Tuning an antibody Fv against super-infection exclusion protein B

A tryptophan on a β-strand is the landmark of this site on super-infection exclusion protein B, from Gammaproteobacteria. Both chains of the starting antibody Fv gather around it.

Target sequence: IKMQNDKVRSVIQNLTEEQSMVLCAALNEGRKYVVTSKQFPYISELIELGVLNKTFSRWNGKHILFPIEDIYWTELVASYDPYNIEIKPRPRSK

Starting design: VH: QVQLVQSGAEVKKPGASVKVSCKASGYTFTDATMNWVRQAPGQGLEWIGVIIIALELIWLDQKFKDRVTITVDKSTSTAYMELSSLRSEDTAVYYCARGYYDRPAFDYWGQGTLVTVSS VL: EIVLTQSPATLSLSPGERATLSCRASESLLNDGENFLNWFQQKPGQPPKLLIHAASTLASGVPSRFSGSGSGTDFTLTISSLEPEDFAVYFCQQTFVVPWTFGGGTKVEIK

Structure prediction before any mutation:
């Protein structure tokens, strides 16, 4: 559990600005999924990092919806600043 | 101008595999999707699967899940579909067709590749 | 999986006549005001050609005698006045839910 939490926070801490913007769009609307648009390279990167789930993605004729993994969503919500629309990574605890 | 050029006709025996190529030109290959559709002689159209090329994300009809592999070579703007464990009922014309993930209507098609499976 | 049922299977008409082709979906294809239903024309020995997307939007280069209508589960392709080159097989297709599926086709043949 501690190693998993440290890994999750490390991934979030090292997100690029572009990766963070994709996740902030979802966080700002309280959506536990990312919607595809012009940001294909960042969606692929987030899938590779394990933040987004490809297996349960849904295609609804116009958009593809990628679920955000539970362990990342929990930390992203805790780290999200809705006033500035940014993810402020929390320092490792303990 | 958009063009999709497929590999030539194939004759195969049951149990073999076939790999059909589809070379794209006249557009940005990675902006689009590539679909595979087949049509048995005298029959209707059957969708096989799609790849979102930029992401290399693939969806397949469940009936093909274990037998079809879809790949792309971005450097040559070429899509591939490989069908394994061929049976006589796989005899069909195989088409590649371009779409977009947000407008998946198939606006350009390849010329088709006849795959004949006979004992 | 969404089943598309086309009727009639065969439509026998003369040039100059109006053709009306039906496509019914087993589930609604309407999402956020858009219908994910396409129409294709196919002649022997040729790949399908896109005629209509989004139920009613004419594809580039398609003559205005072709039109699409309908919403939800019931869709219609209309050819206002048949030309000799319009005698072909017509397929509807849904692109709403994977696996994407085609109807069985309507053959429009010369009477």
């Amino acid at each position: 559990i501690k190693m998993q939490n440290d890994k999750v926070r490390s991934v979030i801490q090292n997100l690029t600005e572009e990766q963070s913007m994709v996740l902030c769009a979802a966080l700002n609307e309280g959506r536990k999924y990312v919607v595809t648009s012009k940001q294909f390279p960042y969606i692929s990167e987030l899938i590779e990092l394990g933040v987004l789930n490809k297996t349960f993605s849904r295609w609804n004729g116009k958009h593809i919806l990628f679920p955000i993994e539970d362990i990342y969503w929990t930390e992203l919500v805790a780290s999200y600043d809705p006033y500035n629309i940014e993810i402020k990574p929390r320092p490792r605890s303990k | 101008q958009v063009q999709l050029v497929q590999s030539g006709a194939e004759v195969k025996k049951p149990g073999a595999s076939v790999k059909v190529s589809c070379k794209a030109s006249g557009y940005t290959f990675t902006d689009a999707t590539m679909n595979w559709v087949r049509q048995a002689p005298g029959q209707g159209l059957e969708w096989i699967g799609v790849i979102i090329i930029a992401l290399e994300l693939i969806w397949l009809d469940q009936k093909f899940k274990d037998r079809v592999t879809i790949t792309v070579d971005k450097s040559t703007s070429t899509a591939y579909m490989e069908l394994s464990s061929l049976r006589s009922e796989d005899t069909a014309v195989y088409y590649c067709a371009r779409g977009y993930y947000d407008r998946p209507a198939f606006d350009y098609w390849g010329q088709g590749t006849l795959v004949t499976v006979s004992s | 999986e969404i089943v598309l049922t086309q009727s009639p299977a065969t439509l026998s008409l003369s040039p100059g006549e109006r053709a009306t082709l039906s496509c019914r979906a087993s589930e609604s294809l309407l999402n956020d005001g858009e219908n994910f239903l396409n129409w294709f024309q196919q002649k022997p020995g040729q790949p399908p050609k896109l005629l209509i997307h989004a139920a009613s939007t004419l594809a580039s280069g398609v003559p205005s005698r072709f039109s699409g209508s309908g919403s939800g589960t019931d869709f219609t392709l209309t050819i206002s006045s048949l030309e000799p080159e319009d005698f072909a097989v017509y397929f509807c297709q849904q692109t709403f839910v994977v696996p994407w599926t085609f109807g069985g086709g309507t053959k429009v043949e010369i009477k």

Numbering is sequential along each chain, not by an antibody scheme. Binder residues are marked VH or VL, which matters because the tryptophan is target W59 and one of its partners is VH W59. Every structure and every effect on binding below is computed, and none has been measured.

Round 1. The substitution is VH Y101L, in CDR-H3. The tyrosine lies against target T36, F40, W59 and I64, hydrogen bonds to the S37 backbone, and bonds to W59 through its own backbone. Predicted binding is about the same, so the starting design stays. Leucine gives up those bonds and touches target S37, K38, W59 and I64, while VH I52 and A54 pick up target Q39. The gains and losses probably cancel.

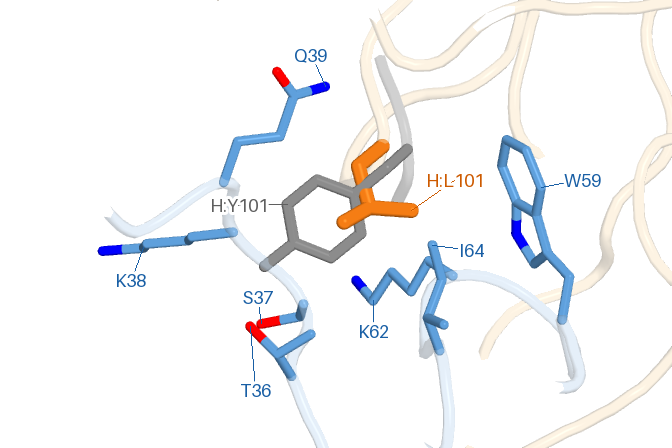
VH Y101L beside target S37, K38, W59 and I64, with the old side chain gray, the new one orange and target residues blue. Dashes in these pictures mark polar contacts in a single prediction; the text goes by what most predictions agree on, which may be fewer bonds.

Round 2. Next comes VH P104T + VL F96H. The proline rests on target G61, while the CDR-L3 phenylalanine touches target N60 and shares a backbone hydrogen bond with G61. The calculation is indifferent, and neither is kept. Threonine bonds to the target G61 backbone, but histidine only grazes the loop, so one attachment seems to replace another.

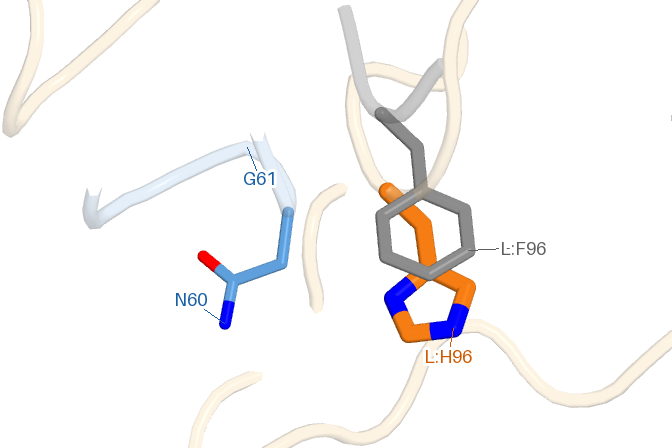
VL F96H next to target N60 and G61.

Round 3. VH Y101I replaces the same tyrosine that spans target T36, F40, W59 and I64. This is expected to help, and it becomes the best design so far. Isoleucine contacts target S37, K38, Q39, W59 and I64. Target Q39 also gains hydrogen bonds from the backbones of VH D31 and A32, plus contact with VH I52. Since leucine brings no benefit, the β-branched shape probably matters, perhaps by letting Q39 settle against CDR-H1.

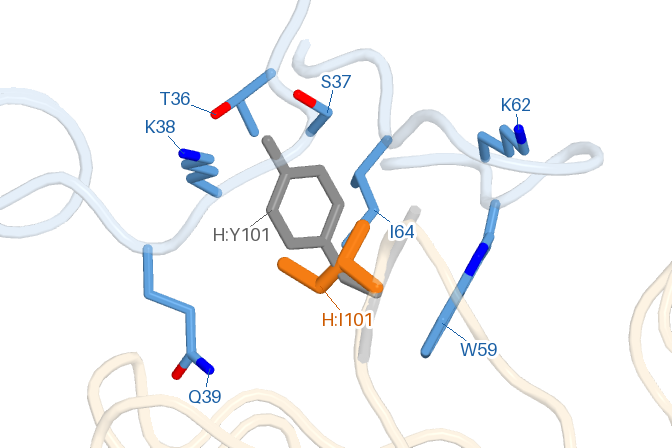
VH Y101I with target S37, K38, Q39, W59 and I64.

Round 4. VH Y100D changes a CDR-H3 tyrosine that only brushes target W59. The substitution is predicted to diminish binding and is dropped. Aspartate makes equally little contact, so the interface contacts do not explain the result. The ring may support the binder's own loop, or a charge may be unwelcome here.

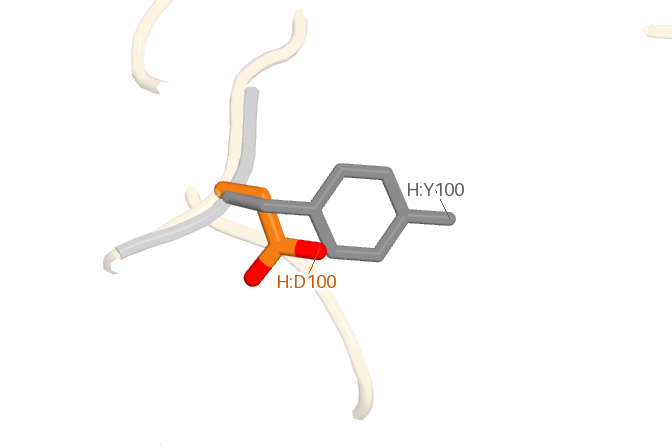
VH Y100D, with no target residue near enough to draw.

Round 5. In VH A32P + VL T95I, the CDR-H1 alanine has a backbone hydrogen bond to target Q39, and the CDR-L3 threonine hardly reaches target G61. The calculation disfavors the pair. Proline has no lasting contact, isoleucine stays peripheral, and VH I53 loses its bond to target Q39 while VL F96 slips off G61. Proline restricts the backbone and lacks an amide hydrogen, so it could disrupt the bonding around Q39, though neither substitution is tested alone.

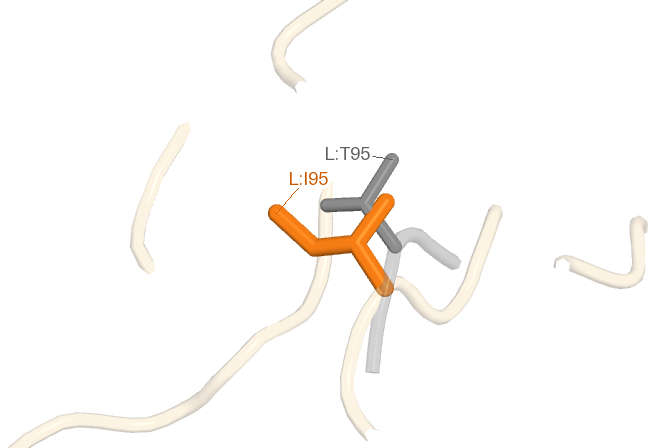
VL T95I, with no target residue within drawing range.

Round 6. VH E56D + L57V shortens two CDR-H2 side chains. The glutamate's backbone bonds to target K54, and the leucine lies on target K54 and F66. Together they are expected to hurt, and both are discarded. Aspartate adds a salt bridge to K54 and valine keeps the leucine's partners, but VH I53 loses its bond to target Q39 and VL F96 its packing on G61. The salt bridge apparently cannot make up for a poorer fit elsewhere.

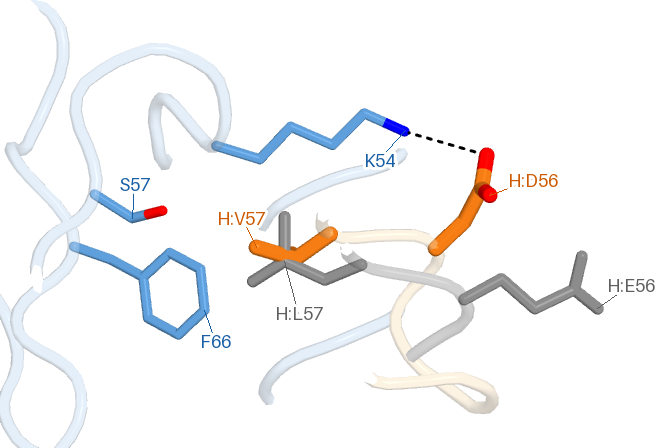
VH E56D + L57V near target K54, S57 and F66.

Round 7. VH L57F puts a ring in place of that leucine on target K54 and F66. Predicted binding hardly moves, so leucine remains. Phenylalanine trades target F66 for S57, while VH L55 gains a backbone bond to target Q39 and VH W59 reaches target R58. This looks like an equivalent way of covering the surface.

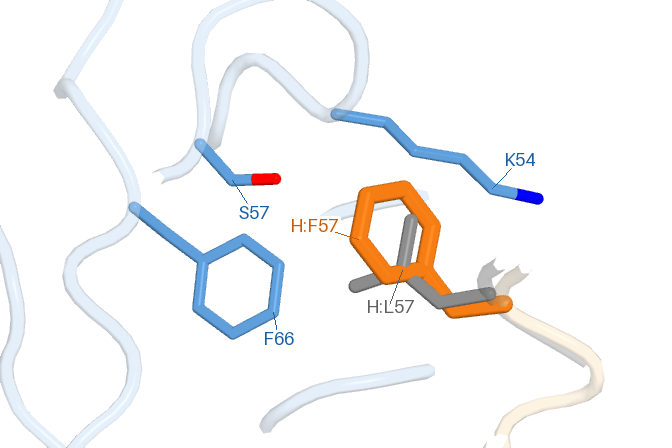
VH L57F alongside target K54, S57 and F66.

Round 8. VH W59F + VL F96Q alters two aromatics. The tryptophan contacts target W59 and I64, and the phenylalanine rests on target G61 and bonds to it backbone to backbone. The pair is predicted to boost binding greatly and is carried forward. VH F59 covers target S57, R58, W59 and I64, and VL Q96 keeps the backbone bond. In addition, VH I101 reaches target H63 and VL N31 hydrogen bonds to target N60. Less bulk may let this target hairpin seat more closely, but the credit cannot be divided.

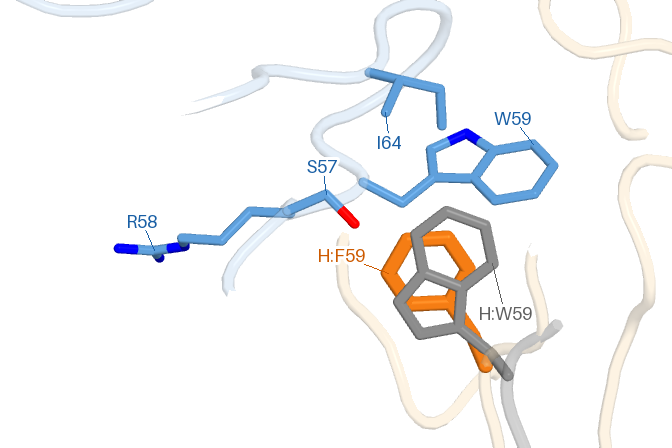
VH W59F against target S57, R58, W59 and I64.

Round 9. VH Y100F + P104R involves two residues that only skim target W59, with the proline also near G61. The combination is strongly disfavored by the calculation. Arginine lies on target W59 and bonds to the G61 backbone, but VL Q96 loses its own bond to G61. The links from VH I53 to target Q39 and from VH I101 to target H63 also go. A long, charged residue replacing a rigid proline may unseat the hairpin.

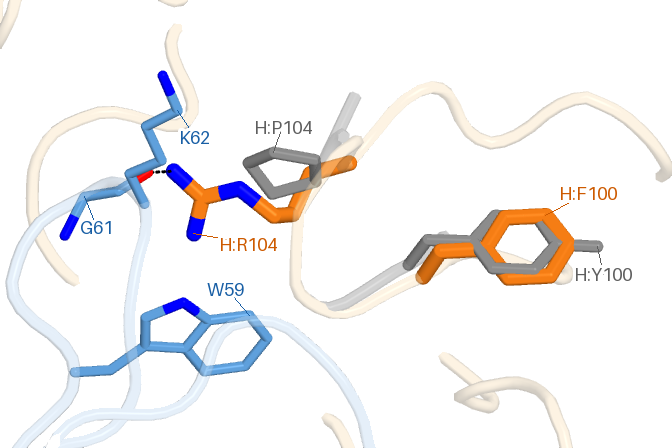
VH Y100F + P104R with target W59, G61 and K62.

Round 10. VH I101Y restores the original residue where isoleucine now touches target S37, K38, Q39, W59, H63 and I64. It is expected to hurt badly, so isoleucine stays. Tyrosine recovers target F40 and the bond to S37, but VH D31, A32 and I52 all lose their hold on target Q39. This mirrors round 3 and supports the idea that the large ring keeps Q39 from engaging.

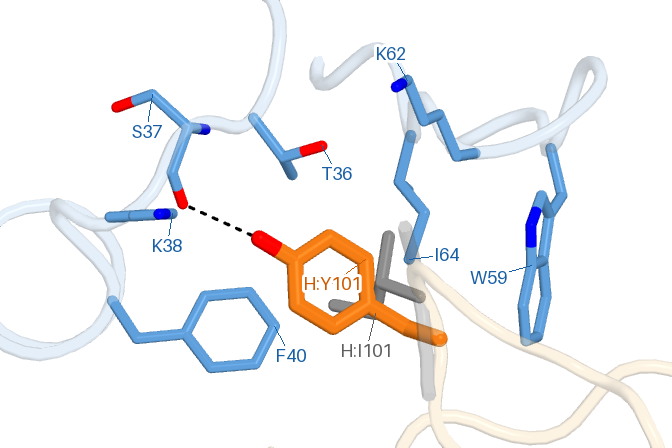
VH I101Y among target S37, F40, W59 and I64.

Round 11. VL Q96D replaces a glutamine whose only contact is its backbone bond to target G61. The calculation finds little difference, and glutamine is retained. Aspartate makes the same bond, suggesting that the main chain does the work at this position.

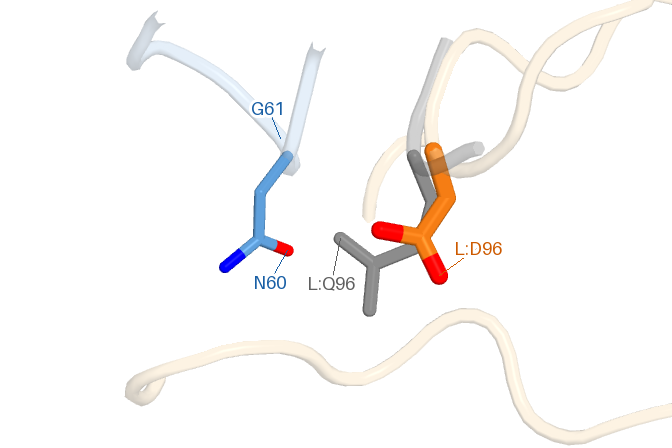
VL Q96D beside target N60 and G61.

Round 12. The pair here is VH L55I + L57F. VH L55 sits on target I43, S44 and F66 with a backbone bond to K54, and VH L57 touches target K54 and F66. Binding is predicted to diminish, so both leucines stay. Phenylalanine reaches target I47, K54, S57 and F66, but isoleucine keeps only S44. More distant contacts with target K38, N60 and H63 also vanish. VH L57F alone is neutral in round 7, which points to L55I, although the background has since changed.

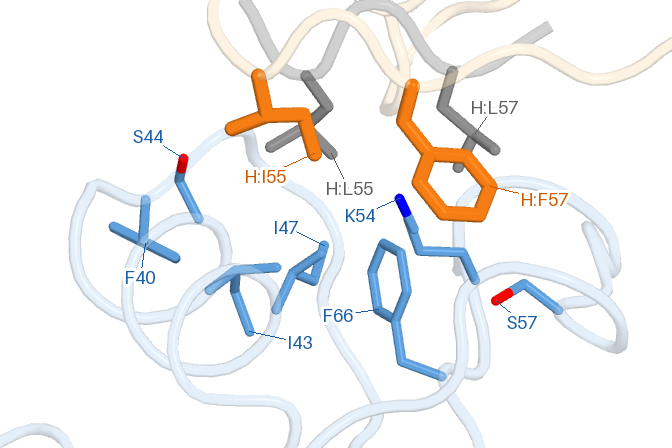
VH L55I + L57F near target I43, S44, I47, K54 and F66.

Round 13. VH I53V + Y100F trims an isoleucine whose backbone bonds to target Q39 and a tyrosine at the fringe of target W59. No real change in binding is expected, and the pair is not adopted. Target Q39 loses bonds to VH positions 32, 53 and 54 but gains contact with VH L55, and it is unclear why this costs so little. The tolerance of VH Y100F here makes P104R the likelier cause of the drop in round 9.

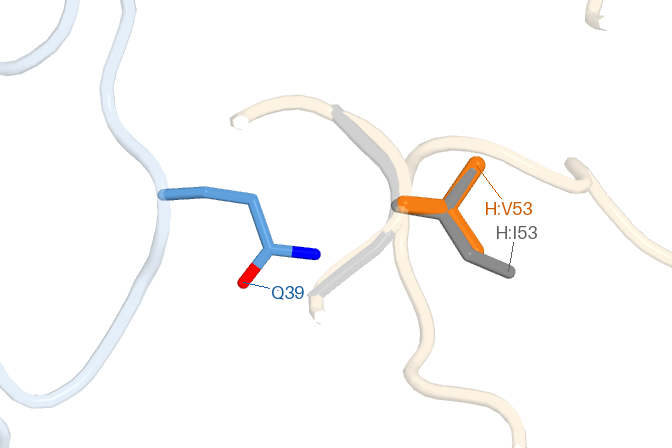
VH I53V next to target Q39.

Round 14. VH I52A + VL T95S shrinks an isoleucine that contacts target Q39, W59 and I64, and a threonine that scarcely meets target G61. The calculation favors the pair, making it the best design so far. Neither new residue touches much, but VH L55 now rests on target Q39 and VH L57 on target I64. Removing bulk may let CDR-H2 lean closer, though the serine could also contribute.

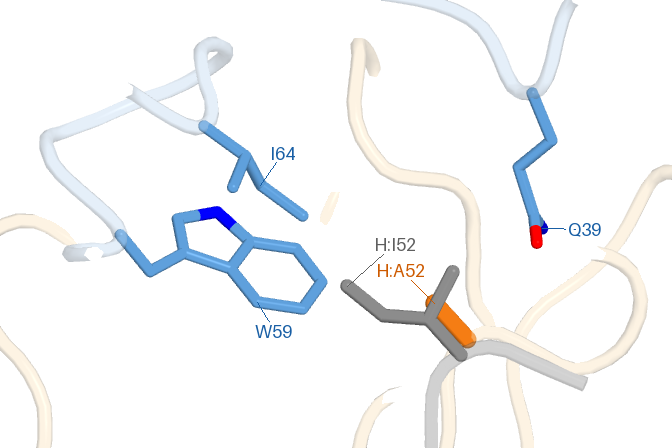
VH I52A with target Q39, W59 and I64.

Round 15. VH I101R replaces the isoleucine lodged among target S37, K38, Q39, W59, H63 and I64. It is predicted to diminish binding sharply and is rejected. The modelled complex is too uncertain for new contacts to be described. A long, positive side chain plausibly fits poorly in a partly hydrophobic spot beside target K38.

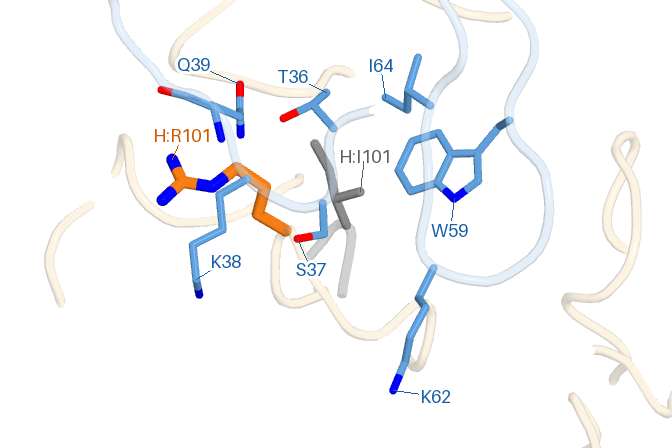
VH I101R laid onto the earlier design's pose, with target S37, K38, Q39, W59 and I64.

The best design overall comes from round 14 and carries VH I52A + W59F + Y101I with VL T95S + F96Q. It is predicted to bind far better than the start, and its interface is modelled with confidence.

Final design: VH: QVQLVQSGAEVKKPGASVKVSCKASGYTFTDATMNWVRQAPGQGLEWIGVIAIALELIFLDQKFKDRVTITVDKSTSTAYMELSSLRSEDTAVYYCARGYIDRPAFDYWGQGTLVTVSS VL: EIVLTQSPATLSLSPGERATLSCRASESLLNDGENFLNWFQQKPGQPPKLLIHAASTLASGVPSRFSGSGSGTDFTLTISSLEPEDFAVYFCQQSQVVPWTFGGGTKVEIK

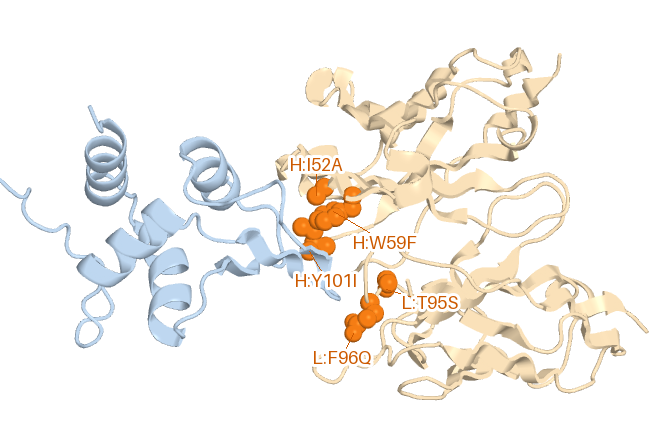
The whole final complex, with the target pale blue, the binder pale orange and the side chains that differ from the start as orange spheres.

The predictions favor a binder that surrounds target W59 with mostly hydrophobic side chains, here VH T33, V50, F59 and I101 and VL V98 and W100, while offering target Q39 backbone hydrogen bonds from CDR-H1 and CDR-H2. The clearest single preference is isoleucine at VH 101, which touches both. Leucines at VH 55 and 57 cover the patch around target I43, K54 and F66. At the rim, VH D102 and VL E34 form salt bridges with target K38 and K62, respectively, and VL 96 holds target G61 through its backbone, with either glutamine or aspartate.

Smaller residues are favored in two pairs, VH F59 with VL Q96 and VH A52 with VL S95, while VH 100 is best left aromatic. The predictions argue against tyrosine or arginine at VH 101 and aspartate at VH 100. On weaker evidence from paired substitutions, they also discourage VH A32P, L55I, P104R and E56D + L57V. An added salt bridge or hydrogen bond appears to be a poor trade when it loosens the fit at target Q39 and G61.